Tuning a minibinder against a Lactococcus laudensis integrase

The starting design is a helical minibinder of 71 residues, set against a site-specific integrase from Lactococcus laudensis, or possibly one domain of it.

Target: MYDWDEIVAEFNIEMQIKGFSEKTIQNYYYKLKKSKMFFESQGIKYIDTITKQDIKKYILFLREEGAQAIYIKGTSNNYQLIHLKMKLEKNTEN

Starting binder: NVVEAVRELAKINKGLAKAYMIIYAIEYPEKIIEAAEELSEEEVEANYAELDEKLDELEEVIEEVEEELEQ

Predicted complex (target, then binder):
């Protein structure tokens, strides 16, 4: 069994070797760090012990988090977009 | 190809393959969420079902590599 942080550091190196951009590698680092917080909350200490079922639980967590964000964004954005669209149609009516 | 990337990483270390599998599982839903305005609920569920099938495939690949390394 391997320490989580050690594996993430090695993963970062492997992505550098494969020629991934620094931006992509940094993005992967943050995604793994965020997922670590979730898996630790589930009692999982080692990344090599993670099962498909553990990942599915994380996907469901992200799905619920994403659905809430879309609902809030959609409600606010729809109101703003409706008002903007009405202004544009009024000014550019041909 | 995600399957071949996971296979290559599993040959080095199982934890690296798991890390990439987690990355894939995160990025797939991000694309679904970005397209959600254009997708029906049925299409969203179909995309998550496809993800579930792909995760099965990745887990099998990791097991295959572990067996090959033991030989």
């Amino acid at each position: 069994m391997y320490d989580w942080d050690e594996i993430v550091a090695e993963f970062n190196i492997e992505m550098q070797i494969k020629g991934f951009s620094e931006k992509t590698i940094q993005n992967y680092y943050y995604k793994l760090k965020k997922s670590k917080m979730f898996f630790e909350s589930q009692g999982i200490k080692y990344i090599d012990t993670i099962t498909k079922q553990d990942i599915k639980k994380y996907i469901l967590f992200l799905r619920e988090e994403g659905a809430q964000a879309i609902y809030i964004k959609g409600t606010s954005n729809n109101y703003q977009l409706i008002h903007l669209k009405m202004k544009l149609e009024k000014n550019t009516e041909n | 190809n995600v399957v071949e990337a996971v296979r290559e990483l599993a040959k080095i270390n199982k934890g690296l393959a798991k890390a990439y599998m987690i990355i894939y599982a995160i990025e797939y839903p991000e694309k679904i969420i970005e397209a959600a305005e254009e997708l029906s609920e049925e299409e969203v569920e179909a995309n998550y079902a496809e993800l579930d099938e792909k995760l099965d495939e990745l887990e099998e690949v990791i097991e295959e590599v572990e067996e090959e390394l033991e030989q």

The binder's second helix lies along a hydrophobic stretch of the target that includes F11, L32, I47 and I55. Its third helix offers acidic side chains to target K52, K56 and R63. All structures and binding effects here are computed by prediction, not measured. Each round mutates the parent, the best design so far.

Problem: Would I26W be predicted to help or hurt the interaction?

Solution: Neither, really. Binder I26 rests against target K31, Y58 and L62. Tryptophan keeps these and reaches Y30 and K34, but the wider contact brings no advantage, so isoleucine stays.

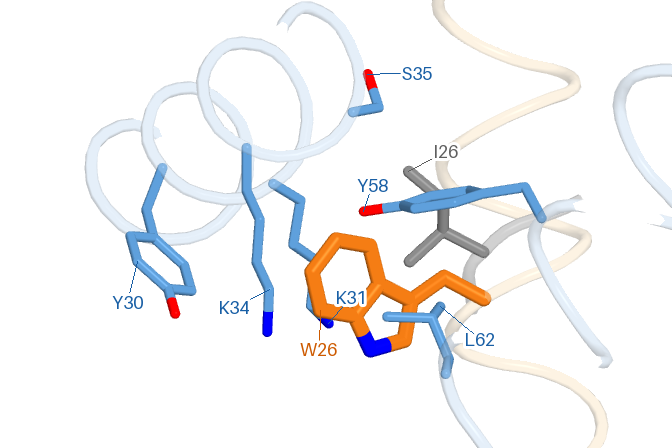
I26W near target K31, Y58 and L62, with the old side chain gray, the new one orange and target residues blue. Each close-up shows one of several predicted models, with close polar atoms joined by dashes; the text goes by what most predictions agree on, which may be fewer bonds.

Problem: Does L16F enhance modelled binding?

Solution: Yes, it does. Leucine touches target E10 and F11, while phenylalanine also reaches I7 and E14. Nearby, binder I12 replaces L9 against target E14, and binder N13 leaves target Y2. The larger ring probably covers this helical face more fully. L16F joins the parent.

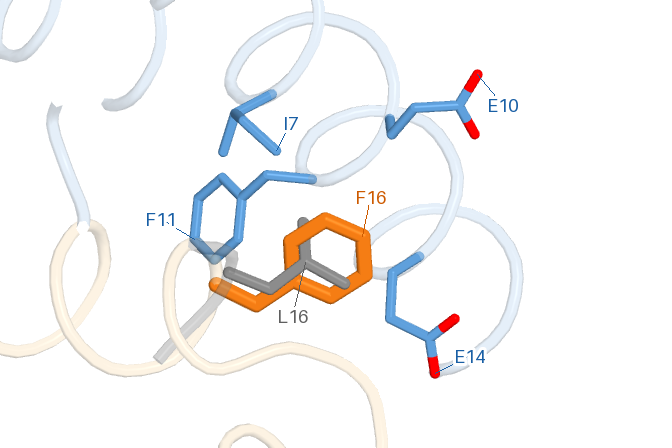
L16F with target I7, E10, F11 and E14.

Problem: Does K18A lose or gain predicted affinity?

Solution: It loses affinity. Binder K18 lies along target I47, D48 and I50 and hydrogen-bonds to the I50 backbone. Alanine keeps only I47, suggesting that lysine's length and polar tip are useful here.

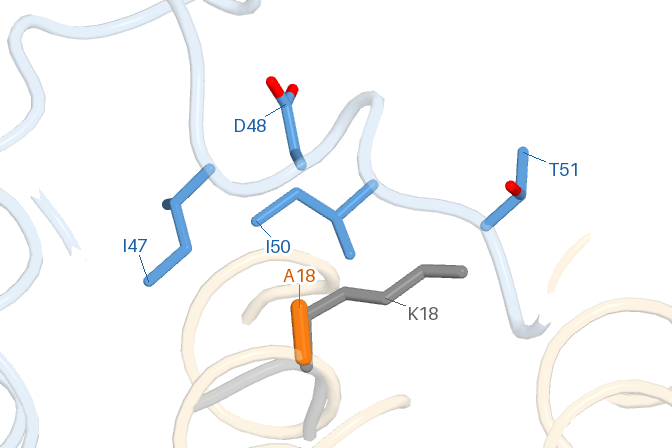
K18A with target I47, D48, I50 and T51.

Problem: Is D56A a gain-of-affinity mutation in the model?

Solution: No, affinity is about unchanged. Alanine still touches target K52 but gives up aspartate's salt bridge to it. That pairing seems dispensable, though the parent keeps D56.

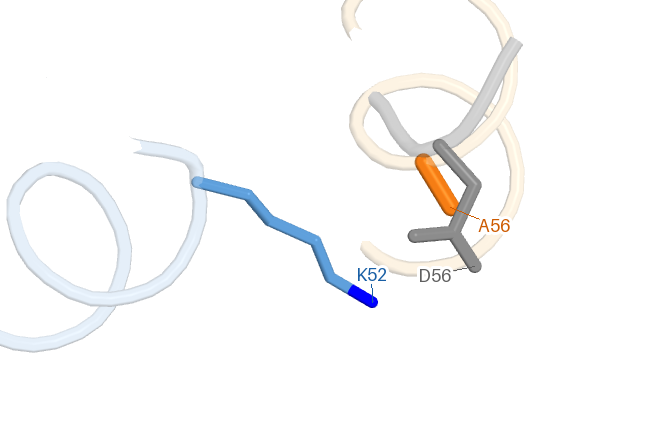
D56A beside target K52.

Problem: Would L55K be expected to help or hurt?

Solution: Hurt, and badly. Binder L55 leans on target K52, whereas the variant cannot be placed on the target with confidence. A plausible cause is the positive charge brought close to that lysine and to hydrophobic target I55 and I59.

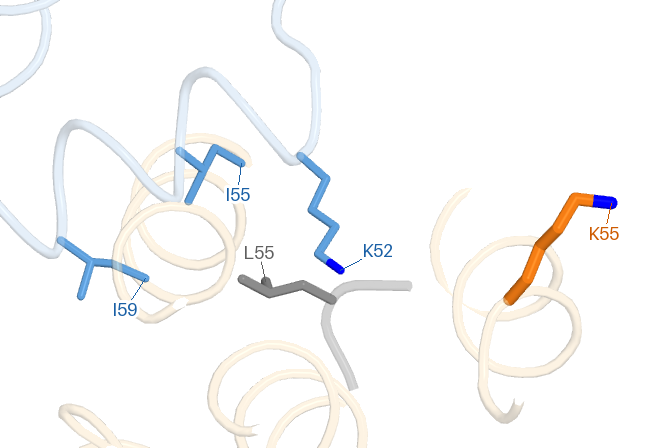
L55K laid onto the parent's pose, with target K52, I55 and I59.

Problem: Does E59D enhance predicted binding?

Solution: No, binding is essentially unaltered. The shorter acid still meets target K52 but loses the hydrogen bond to its backbone, and binder K18 eases off target I50. Neither loss appears costly, and E59 stays.

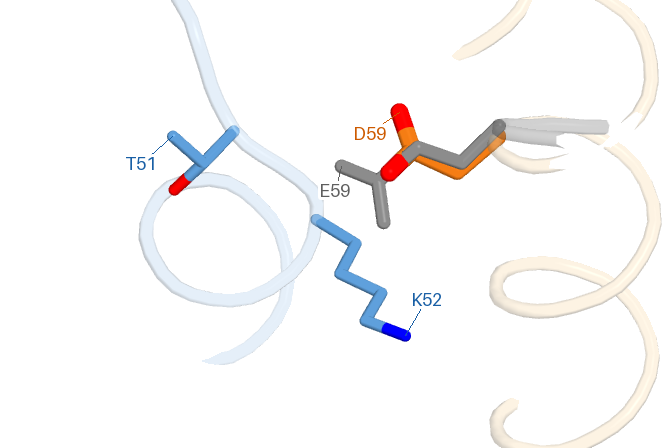
E59D with target T51 and K52.

Problem: Does I26Y lose or gain computed affinity?

Solution: It loses affinity. Tyrosine keeps target K31 and L62 and adds K34, while binder I22 picks up target W4. However, it leaves target Y58, which both isoleucine and tryptophan touch. That contact may matter more than side-chain size.

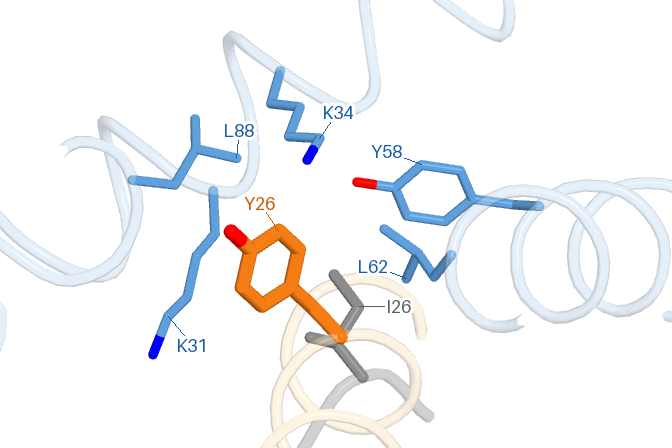
I26Y with target K31, K34, Y58 and L62.

Problem: Is E27D predicted to be a gain-of-affinity mutation?

Solution: No, it reduces affinity. Both acids form a salt bridge with target K31, but only glutamate also lies snugly against it. Its extra methylene probably supplies a fit that charge alone cannot.

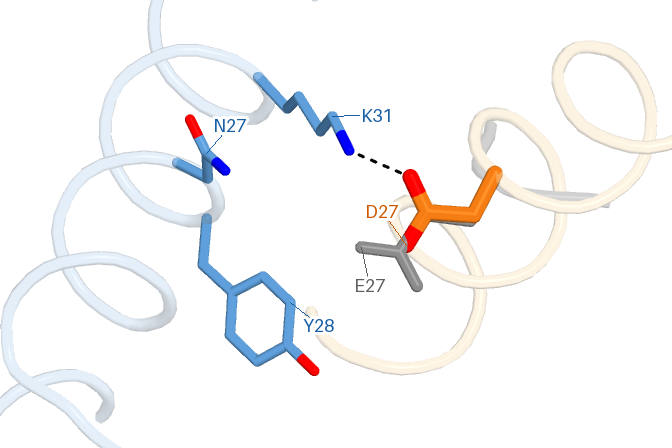
E27D with target N27, Y28 and K31.

Problem: Would D52N help or hurt the modelled interaction?

Solution: Help. In the parent, binder D52 forms salt bridges with target K52 and K56, whereas neutral asparagine simply rests against K56. These contacts do not explain the gain. D52N is carried forward alongside L16F.

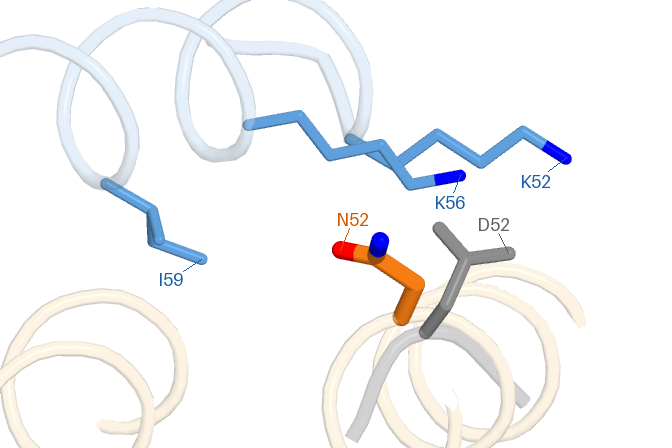
D52N with target K52, K56 and I59.

Problem: Does P29H enhance computed binding?

Solution: Yes, it enhances binding. Proline makes no consistent contact with the target, while histidine settles against target I59, L62 and R63. The ring likely fills unused space, and removing proline may also relax the second helix. P29H enters the parent.

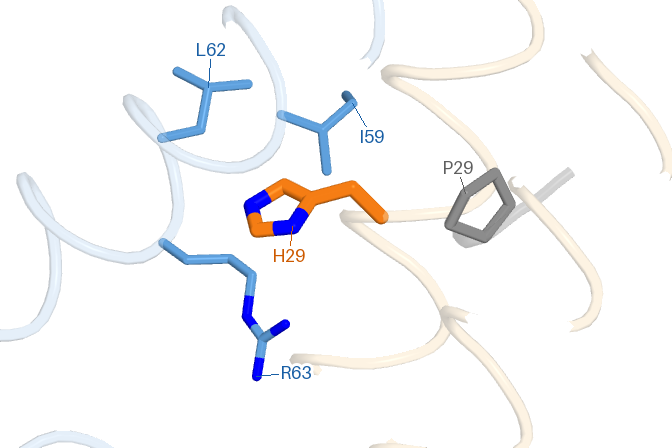
P29H with target I59, L62 and R63.

Problem: Does L55M lose or gain expected affinity?

Solution: Neither gain nor loss. Binder L55 now touches target I55 and K56, and methionine retains only I55. Given the lysine result, an uncharged, hydrophobic side chain seems to be what counts. Leucine stays.

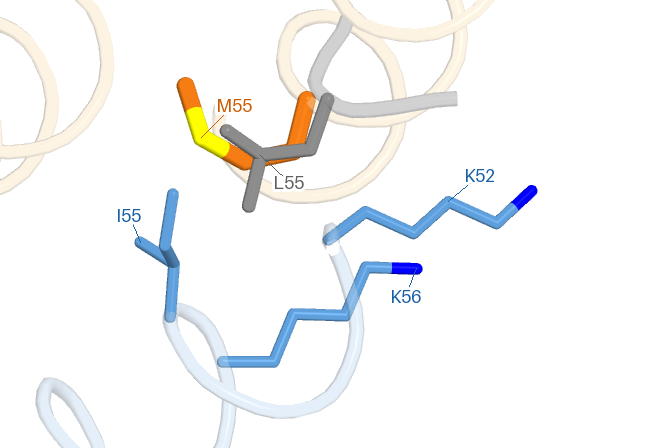
L55M with target K52, I55 and K56.

Problem: Is E41M a gain-of-affinity mutation in the prediction?

Solution: No, affinity hardly moves. Glutamate only grazes target K87, and methionine only grazes target H83. The position is probably too peripheral to matter, and the mutation is dropped.

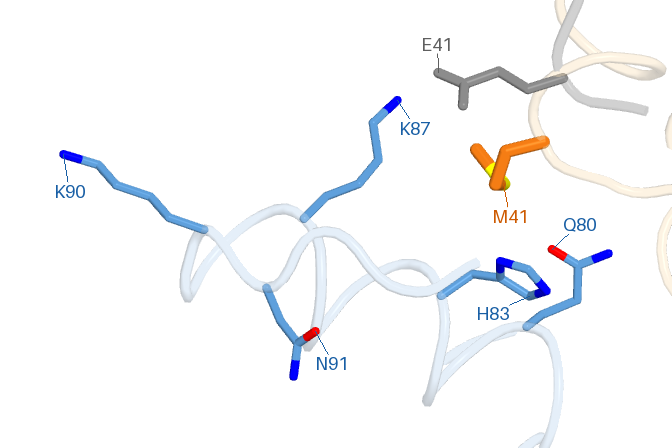
E41M near target H83 and K87.

Problem: Would E59D, tried on the current parent, be predicted to help or hurt?

Solution: Neither, again. This time aspartate preserves both the contact with target K52 and the hydrogen bond to its backbone. With or without that bond, the shorter acid does about as well, and E59 remains.

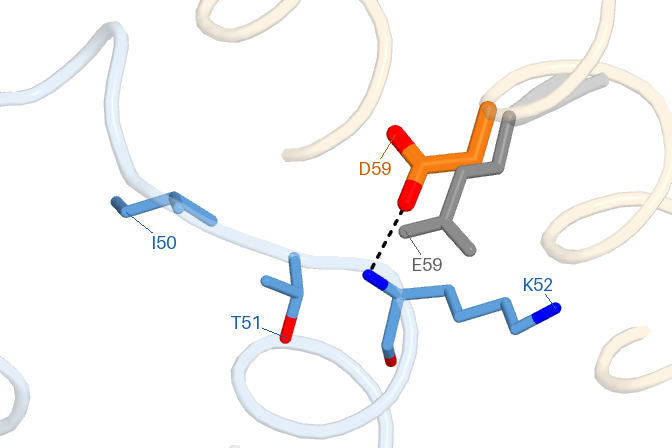
E59D with target I50, T51 and K52.

Problem: Does G15F enhance modelled binding?

Solution: No, it reduces binding. Glycine just brushes target I7, I47 and D48, while phenylalanine presses against them and Y2. Binder K18 gains a hydrogen bond to the target D48 backbone, but binder K14 and K18 stop packing against D48, and binder F16 loses target I7. The ring seems to crowd out its neighbours.

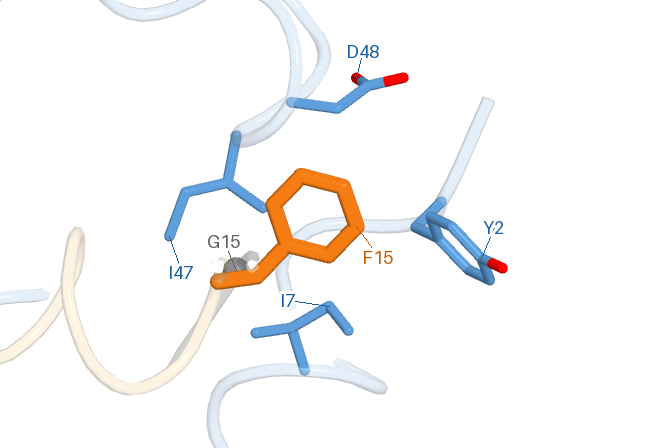
G15F with target Y2, I7, I47 and D48.

Problem: Does L39V lose or gain predicted affinity?

Solution: Neither. This binder position lies in a loop, and neither side chain makes lasting contact with the target, which likely explains the indifference. L39 is kept.

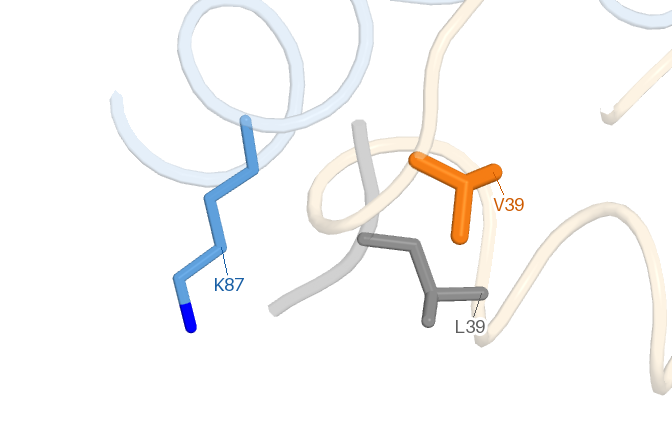
L39V with target K87.

Problem: Is N52E expected to be a gain-of-affinity mutation?

Solution: No, affinity is about the same. Glutamate rests on target K56 as asparagine does, with no salt bridge, while binder L55 loses its touch on K56. Since this acid is tolerated, the earlier gain from D52N is hard to attribute to charge removal alone. N52 stays.

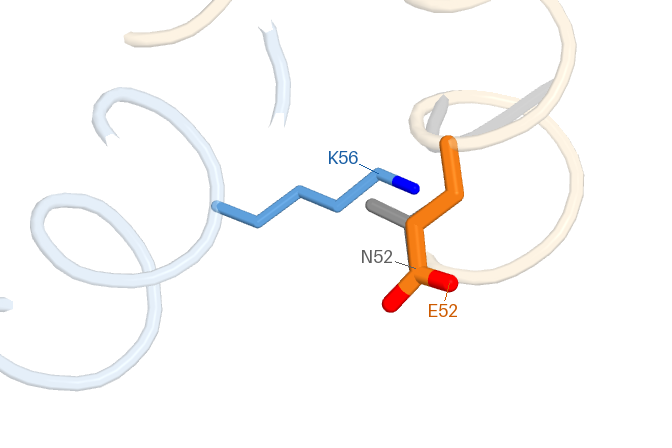
N52E beside target K56.

The best design overall is L16F/P29H/D52N. It is predicted to bind far better than the start, with a confidently modelled interface.

Final binder: NVVEAVRELAKINKGFAKAYMIIYAIEYHEKIIEAAEELSEEEVEANYAELNEKLDELEEVIEEVEEELEQ

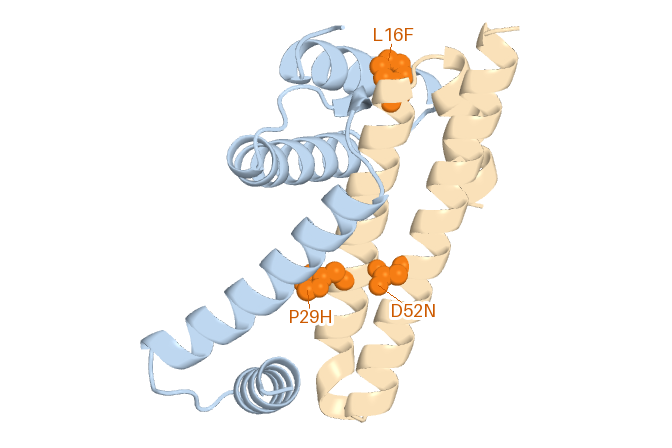
The final complex, with the target pale blue, the binder pale orange and the side chains that differ from the start as orange spheres.

For this target, the predictions favor a hydrophobic second helix with well-fitted polar edges. Binder A19, Y20, M21, I22, I23 and A25 cover the surface around target F11, L32, I55 and I59, although none was varied. Phenylalanine at binder 16 suits the patch around target F11, and histidine at 29 suits target I59, L62 and R63. Position 26 does well with a hydrophobic side chain that reaches target Y58. Binder K18 is favored for its reach to the target I50 backbone, and E27 for both pairing with and lying against target K31.

On the third helix, the predictions favor leucine or methionine at binder 55, and asparagine over aspartate at 52, where glutamate does about as well. Positions 39, 41, 56 and 59 tolerate the mutations tried. The changes to avoid are lysine at 55 above all, a bulky ring in place of G15, tyrosine at 26, and shortening K18 or E27.